# Designing an antibody Fv against an acylphosphatase

The target is an acylphosphatase from Lactobacillaceae: MITNEIIVHGLVQGVGFRFMTKLVADQLHVFGTVENLANGDVRIVAQADSETMTHFLTKIKASPSPSGHVETMQVRELTDVQPLHSFRVTG

The starting binder is an antibody Fv: VH: EVKLEESGGGLVQPGGSMKLSCVASGFDFSKYFMNWVRQSPEKGLEWVAEIRTKNQNYGTHYAESVKGRFTISRDDSKSSVYLQMNNLRPEDTGIYYCTRKEDIFLLYWGQGTLVTVSA VL: DIVLTQSPASLAVSLGQRATISCRASESVEHNGFNLLNWFQQKPGQPPKLLIYSASKLQSGVPARFSGSGSGTDFSLNIHPMEEDDIAMYFCQQNKKKPPTFGGGTKLEIK

Predicted structure:
């Protein structure tokens, strides 16, 4: 199990990006959270095995929403994160 | 509780002008794209216009049928969105709804305001 | 634009029976394995109310007698058992491509 923080920059607020991210996460069995940041970016915390994480990151980079567009995506591994049991939109 | 309240509709002759208003409450208006959707017996529900947030430079988009004649605008300090309608045609007749886009669907709608364009 | 064609235009159903409303899209509304097709209910004098999103998922507070199915271009809304409160207009709506578009509507009545 890997836990990553993903900061997504682009046309990612107001286009259903968080909603579709949750749908993709639930389909792939990824646990975590997604929230809008004040600067217009989206923050995702994702926990999954290595293979699933690769698939999830590919879907996010291509934009889960047909109306969204990802310009950049910064991924950072988090340590000392307890197991998560759901994927939630938090903000 | 999310509330949207439209006003400004009425009877107008072809070629005339009218400005619709929608006042929002119960949420942080400045963080949401806002839309107008109209409904007529002949055409059903028809998306009209969208205005984006400050983070998206207040970008605007219009249905082809109204482009050049209608202008959507917003005033975040008044939690209000507007639709300026010029050179009105009988085909513009309908109930105009102010909507807040939620994710990928139009979740919150006002009660609508009737616009009648008739000689 | 994606054109949504609903059928029938009008439907009368006895209390307790099944009502089925169809929606066909001129092109696929699928994105990432999800169908971006919604169903709205509109009662007289009221704005549309979301019932079903992503073809088959119930919006919060919607009774389980409503269900949605279909994929790609062909979709259905089912109501079973039919209740008096279900008398309304029903619309499908896609949000795969801009502009968002609506079906022409189906008037549902009690037989």
């Amino acid at each position: 199990m890997i836990t990553n923080e993903i900061i997504v920059h682009g046309l990612v607020q107001g286009v259903g990006f968080r909603f579709m991210t949750k749908l993709v996460a639930d389909q792939l069995h990824v646990f975590g959270t997604v929230e809008n940041l004040a600067n217009g970016d989206v923050r995702i915390v994702a926990q999954a095995d290595s293979e699933t994480m690769t698939h999830f990151l590919t879907k996010i980079k291509a934009s889960p929403s047909p109306s969204g567009h990802v310009e950049t995506m910064q991924v950072r591994e988090l340590t000392d994160v307890q197991p998560l049991h759901s994927f939630r939109v938090t903000g | 509780e999310v509330k949207l309240e439209e006003s400004g509709g009425g009877l107008v002759q072809p070629g005339g002008s009218m400005k619709l208003s929608c006042v929002a409450s119960g949420f942080d208006f400045s963080k949401y794209f806002m839309n107008w959707v109209r409904q007529s017996p002949e055409k059903g529900l028809e998306w009209v216009a969208e205005i984006r947030t400050k983070n998206q430079n207040y970008g605007t988009h219009y249905a082809e049928s109204v482009k050049g004649r209608f202008t959507i605008s917003r005033d975040d300090s008044k939690s209000s969105v507007y639709l300026q309608m010029n050179n009105l045609r009988p085909e513009d007749t309908g109930i105009y709804y102010c909507t807040r886009k939620e994710d990928i669907f139009l979740l919150y709608w006002g009660q609508g305001t009737l616009v009648t364009v008739s000689a | 634009d994606i054109v949504l064609t609903q059928s029938p235009a009008s439907l009368a159903v006895s209390l307790g029976q099944r009502a089925t409303i169809s929606c066909r899209a001129s092109e696929s509304v699928e994105h990432n394995g999800f169908n971006l097709l919604n169903w709205f209910q509109q009662k007289p004098g009221q704005p549309p109310k979301l019932l079903i999103y992503s073809a088959s998922k119930l919006q919060s507070g919607v009774p389980a007698r409503f269900s949605g199915s279909g994929s790609g271009t062909d979709f259905s809304l089912n109501i079973h058992p039919m209740e008096e409160d279900d008398i309304a207009m029903y619309f499908c709506q896609q949000n795969k491509k801009k502009p968002p578009t609506f079906g022409g509507g189906t008037k549902l009545e009690i037989k």

The site centres on a target helix carrying F19, M20, L23, V24 and Q27. Beside it lie the target's glycine-rich stretch from G10 to G16, a turn from A38 to G40 and a loop from S63 to S67.

All structures and changes in binding here are computed, not measured. Residues are numbered sequentially along each chain, without an antibody numbering scheme. Each step makes one or more swaps in the parent, the best design so far.

## Step 1

Problem: Light-chain H31, in CDR-L1, hydrogen-bonds to the backbone of target S63 and P64. Light-chain Y53, in the framework, rests on target F19, and light-chain K96 grazes target P66. Do H31M, Y53H and K96Y together weaken or strengthen the predicted association?

Solution: They weaken it greatly, and no reliable pose emerges. Methionine cannot keep histidine's hydrogen bonds, which may be part of the cost.

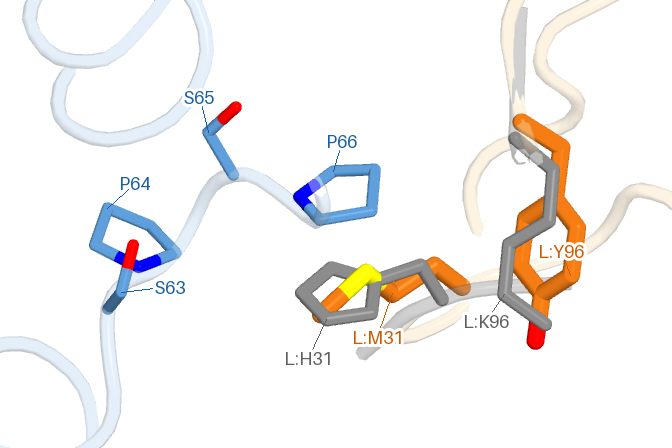
Light-chain H31M and K96Y beside target S63 to P66, with old side chains gray, new ones orange and target residues blue. In every panel, a dashed line is a polar contact in that particular model; the discussion ignores those that don't recur across predictions.

## Step 2

Problem: Heavy-chain I104, in CDR-H3, sits against target G16, F19 and M20. Does I104F improve predicted binding?

Solution: No, it makes it worse, and the binder's placement becomes uncertain. Both side chains are hydrophobic, so the ring's size or shape is the likely trouble.

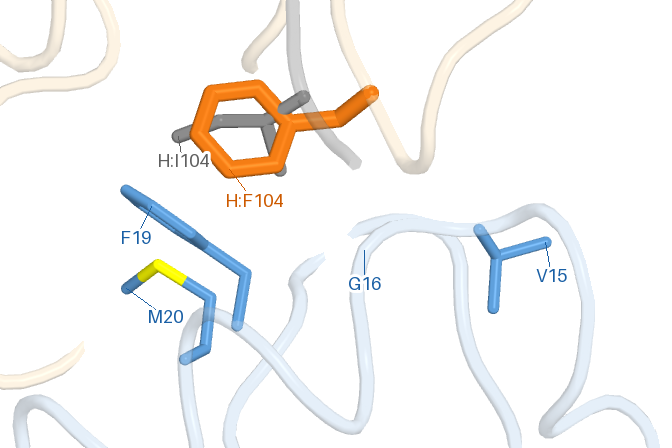
Heavy-chain I104F beside target V15, G16, F19 and M20.

## Step 3

Problem: Heavy-chain F33 covers target G14, while heavy-chain K101 has no steady contact. Light-chain F34 lies along target M20, L23, V24 and Q27. Do heavy-chain F33N and K101R with light-chain F34D reduce affinity?

Solution: Yes, predicted affinity falls sharply, with no dependable pose. Removing two rings and placing a charge against a greasy helix could both contribute.

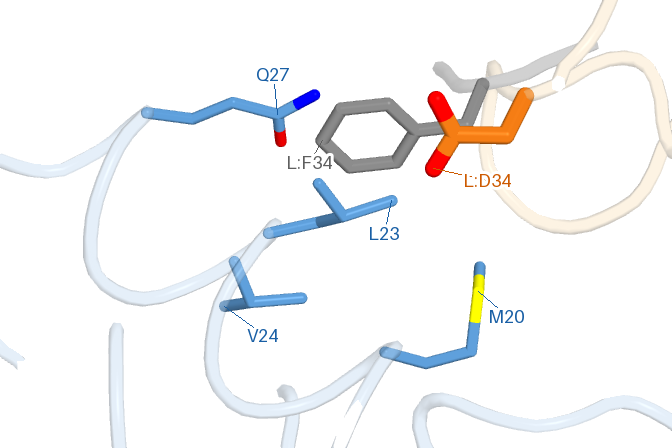
Light-chain F34D beside target M20, L23, V24 and Q27.

## Step 4

Problem: Heavy-chain F33, in CDR-H1, meets target G14, and heavy-chain F105, in CDR-H3, meets target F19. Is binding preserved with F33L and F105Y?

Solution: No, predicted binding is reduced. Without a trustworthy pose, contacts cannot show whether the lost ring or the added hydroxyl matters more.

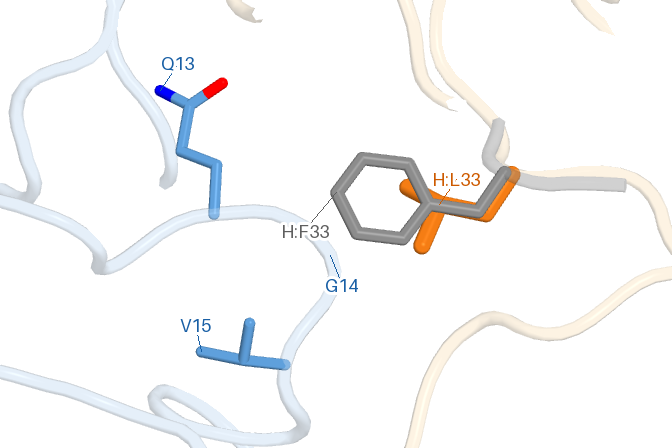
Heavy-chain F33L beside target Q13, G14 and V15.

## Step 5

Problem: Heavy-chain K31, in CDR-H1, has no steady contact. Light-chain H31 bonds to the backbone of target S63 and P64 and touches S65 and P66. Evaluate heavy-chain K31Q with light-chain H31Y: better binder, worse binder, or equivalent?

Solution: A better binder, as predicted by the model, and the new parent. Light-chain Y31 keeps the bond to target S63 and lies across P64, S65 and P66, while heavy-chain Q31 brushes target A38. Heavy-chain R52 gains contact with target L11, and light-chain K57 leaves target L23. Aromatic rings stack well on prolines, which may favor tyrosine here, though neither swap is tested alone.

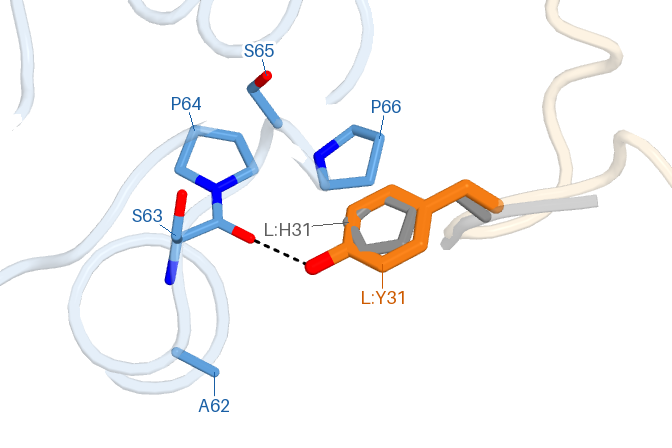
Light-chain H31Y beside target A62 to P66.

## Step 6

Problem: Light-chain Y31 holds the target's S63 to P66 loop, and light-chain F34 touches target M20, L23 and Q27. Do Y31I and F34P weaken or strengthen the association?

Solution: They weaken the modelled association severely, leaving the pose unresolved. Two rings are gone, and proline may also distort CDR-L1.

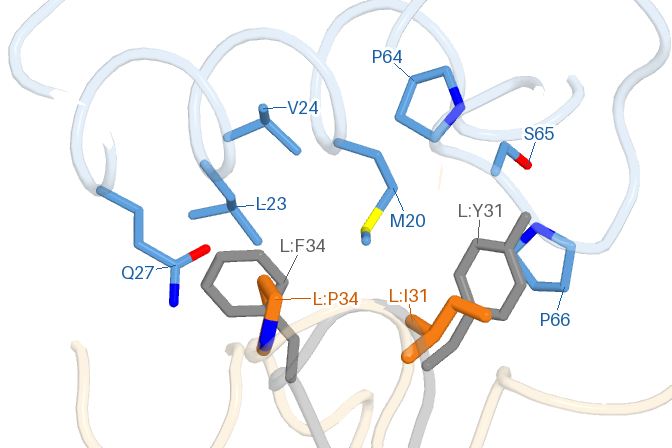
Light-chain Y31I and F34P beside target M20, L23, Q27 and P64 to P66.

## Step 7

Problem: Heavy-chain N55, in CDR-H2, bonds to the backbone of target A38 and touches G40. Heavy-chain F33 covers target G14, and light-chain F34 lies on the target helix. Do heavy-chain F33L and N55D with light-chain F34P improve binding?

Solution: No, predicted binding is far worse, with no credible pose. Both phenylalanine swaps also occur in earlier losing variants, so this says little about N55D.

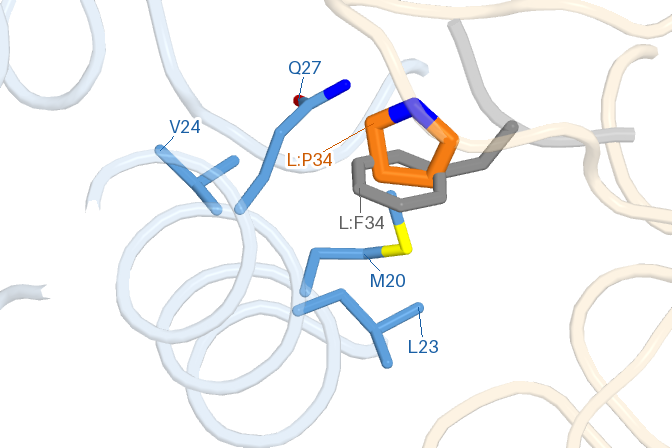
Light-chain F34P beside target M20, L23, V24 and Q27.

## Step 8

Problem: Heavy-chain I104 touches target F19 and M20. Light-chain Y31 and F34 hold the target's proline-containing loop and helix, respectively. Does heavy-chain I104Y with light-chain Y31S and F34W reduce affinity?

Solution: Yes, computed affinity drops steeply, and the complex has no reliable arrangement. Two larger side chains may crowd the helix, while serine offers the loop little surface.

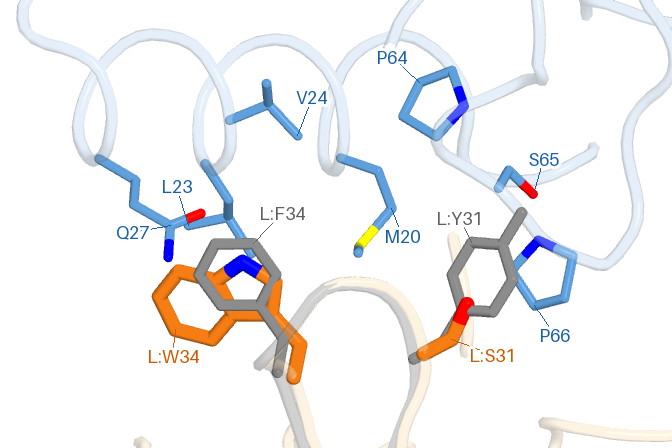
Light-chain F34W and Y31S beside target M20, L23, Q27 and P64 to P66.

## Step 9

Problem: Heavy-chain D103, in CDR-H3, shares a backbone-to-backbone hydrogen bond with target G16 and touches F19. Light-chain L36 meets target M20 and P66. Is binding preserved with heavy-chain D103E and light-chain L36M?

Solution: Yes, predicted binding is essentially preserved. Both positions keep their contacts, and light-chain Y31 adds a bond to the backbone of target A62. Retaining an acid and a hydrophobic side chain probably explains the tolerance. The parent stays unchanged.

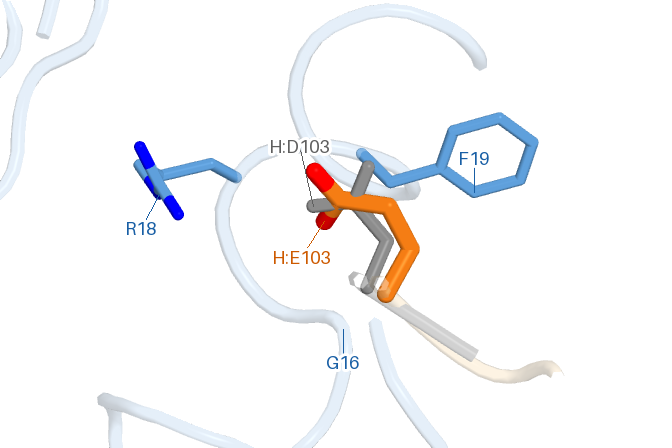
Heavy-chain D103E beside target G16, R18 and F19.

## Step 10

Problem: Heavy-chain Q56, in CDR-H2, leans on target L11. Evaluate Q56Y: better binder, worse binder, or equivalent?

Solution: It is predicted to be a better binder and becomes the parent. Tyrosine keeps the contact with target L11 and hydrogen-bonds to the backbone of G10, V12 and Q13. Its rigid ring plausibly holds the hydroxyl within reach of these backbone groups.

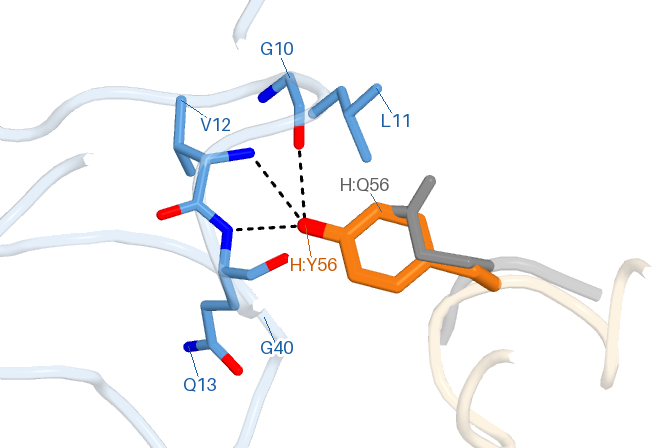
Heavy-chain Q56Y beside target G10 to Q13 and G40.

## Step 11

Problem: Heavy-chain F33 lies over target G14. Does F33I weaken or strengthen the association?

Solution: It weakens the predicted association. Isoleucine still touches target G14, so the contacts alone do not explain this. A flat ring may cover glycine's exposed backbone better than a branched side chain can.

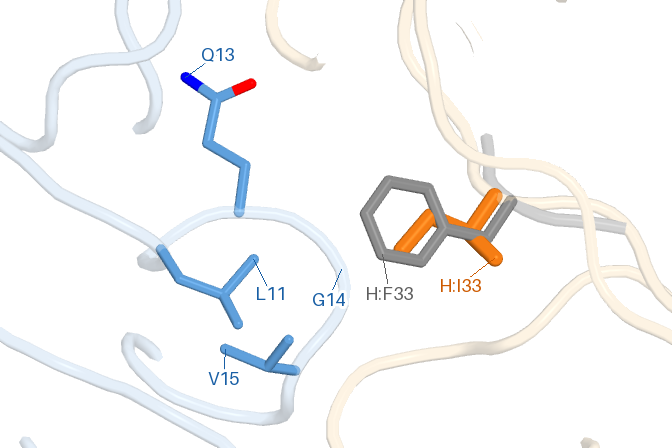
Heavy-chain F33I beside target L11, Q13, G14 and V15.

## Step 12

Problem: Heavy-chain N55 bonds to the backbone of target A38 and touches G40, while light-chain K96, in CDR-L3, grazes target P66. Do heavy-chain N55S and light-chain K96R improve binding?

Solution: No, the prediction is roughly neutral, and neither swap is kept. Serine only skims target A38 and G40, and arginine grazes P66 as lysine does. The asparagine's hydrogen bond appears dispensable.

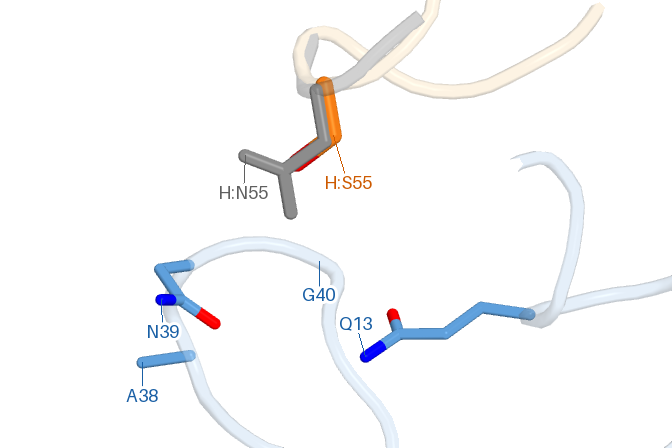
Heavy-chain N55S beside target Q13 and A38 to G40.

## Step 13

Problem: Heavy-chain Y56 bonds to the backbone of target G10, V12 and Q13 and rests on L11. Does Y56R reduce affinity?

Solution: Yes, modelled affinity decreases. Arginine still reaches target L11 but makes none of those bonds, suggesting that length and polarity cannot replace tyrosine's geometry.

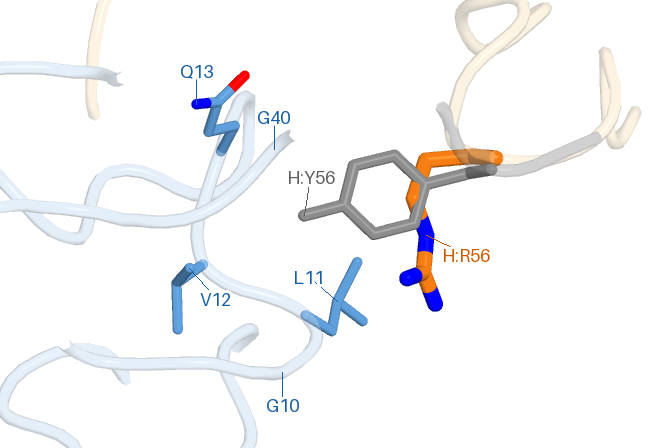
Heavy-chain Y56R beside target G10 to Q13 and G40.

## Step 14

Problem: Heavy-chain Y56 engages target G10 to Q13, and light-chain F34 touches target M20, L23 and Q27. Is binding preserved with heavy-chain Y56N and light-chain F34H?

Solution: No, predicted binding is reduced. Asparagine, probably too short, loses the backbone bonds and only brushes the target. Histidine keeps target M20 and L23 but misses Q27. Either loss could contribute.

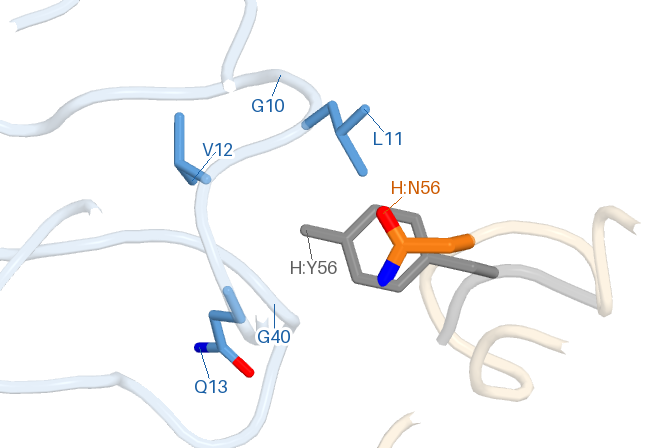
Heavy-chain Y56N beside target G10 to Q13 and G40.

## Step 15

Problem: Heavy-chain N55 bonds to target A38, heavy-chain F105 rests on target F19, and light-chain N95, in CDR-L3, grazes target P66. Evaluate heavy-chain N55A and F105L with light-chain N95V: better binder, worse binder, or equivalent?

Solution: The prediction is a better binder, and all three swaps enter the parent. Alanine skims target A38 to G40, leucine keeps target F19, and valine has no steady contact.

Heavy-chain Y56 gains a bond to the backbone of target G40, while heavy-chain Q31 and F33 settle against target A38 and Q13, respectively. Heavy-chain I104 loses target M20, and light-chain N32 loses a bond to target P64. The small alanine may let its neighbours approach more closely, but no single swap can be credited.

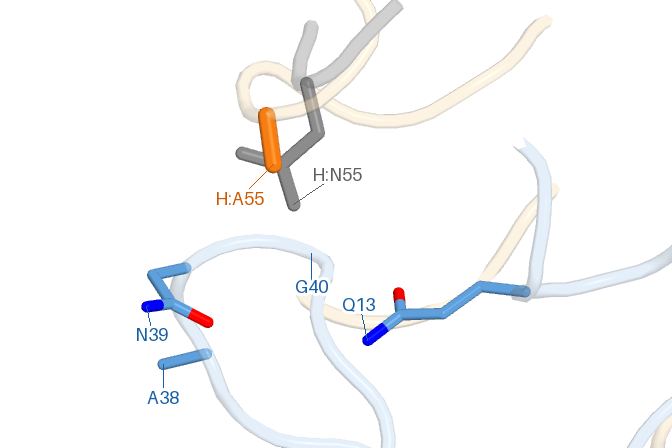
Heavy-chain N55A beside target Q13 and A38 to G40.

## Step 16

Problem: Light-chain Y31 holds target S63 to P66, and light-chain F34 spans target M20, L23, V24 and Q27. Light-chain L36 bridges target M20 and P66. Do Y31D, F34S and L36F weaken or strengthen the association?

Solution: They weaken the computed association greatly. Aspartate retains only target P66 and serine only target M20, while the new phenylalanine keeps leucine's partners. Heavy-chain I104 also loses target F19. The two small polar side chains likely leave too much surface uncovered.

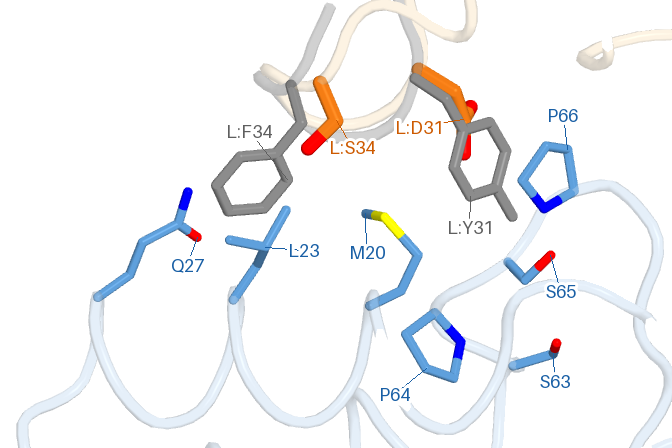
Light-chain Y31D and F34S beside target M20, L23, Q27 and S63 to P66.

## Step 17

Problem: Heavy-chain I104 touches target V15, G16 and F19. Heavy-chain L105 also meets target F19, and light-chain F34 lies farther along that helix. Do heavy-chain I104N and L105A with light-chain F34R improve binding?

Solution: No, predicted binding is much worse, and no pose can be trusted. Polar, tiny and charged replacements probably all suit this hydrophobic face poorly, though their effects cannot be separated.

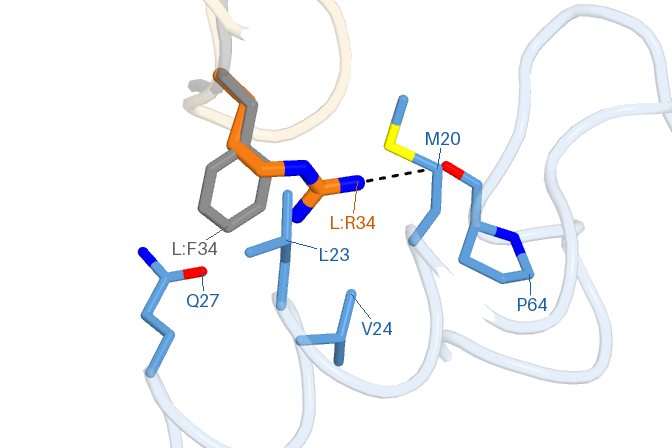
Light-chain F34R beside target M20, L23, V24, Q27 and P64.

## Step 18

Problem: Heavy-chain I104 sits against target V15, G16 and F19, and light-chain S54, in CDR-L2, grazes target F19 and L23. Do heavy-chain I104V and light-chain S54M reduce affinity?

Solution: Yes, predicted affinity decreases. Methionine reaches target M20 and L23, and light-chain N32 regains its bond to target P64. However, valine loses target F19, heavy-chain E102 loses a salt bridge to target R18, and light-chain F34 loses target V24. Valine may be too short, or methionine may displace its neighbours.

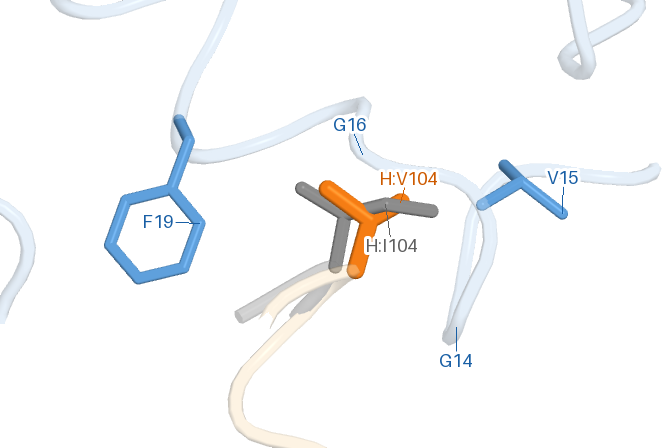
Heavy-chain I104V beside target G14, V15, G16 and F19.

## The resulting design

The best design comes from step 15 and is predicted to bind far better than the start. It carries heavy-chain K31Q, N55A, Q56Y and F105L, with light-chain H31Y and N95V.

Its sequence is: VH: EVKLEESGGGLVQPGGSMKLSCVASGFDFSQYFMNWVRQSPEKGLEWVAEIRTKAYNYGTHYAESVKGRFTISRDDSKSSVYLQMNNLRPEDTGIYYCTRKEDILLLYWGQGTLVTVSA VL: DIVLTQSPASLAVSLGQRATISCRASESVEYNGFNLLNWFQQKPGQPPKLLIYSASKLQSGVPARFSGSGSGTDFSLNIHPMEEDDIAMYFCQQVKKKPPTFGGGTKLEIK

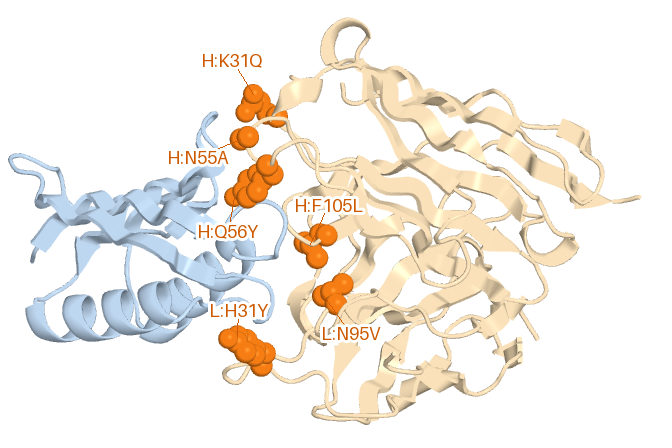
The final complex, with the target pale blue, the binder pale orange and side chains that differ from the start as orange spheres.

## What this target wants

Along the target's exposed backbone, the predictions favor aromatic rings and well-placed hydrogen bonds. The clearest case is heavy-chain Y56, which bonds to target G10, V12, Q13 and G40. Heavy-chain F33 covers target G14, and light-chain Y31 lies across target S63 to P66. Heavy-chain D103 bonds to the target backbone from V15 to F19, and glutamate seems tolerated there. Beside it, heavy-chain K101 bonds to target G14 and heavy-chain E102 pairs with target R18.

On the target helix, the predictions favor hydrophobic side chains of fitting size: heavy-chain I104 and L105 against target F19, and light-chain F34 and L36 around target M20. Heavy-chain position 55 can be small and seems to need no hydrogen bond.

The predictions argue against a ring at heavy-chain 104 and against replacing heavy-chain F33 or Y56. Every variant that replaces light-chain Y31 or F34 also fares worse, although always alongside other swaps, so keeping both rings is the safer choice.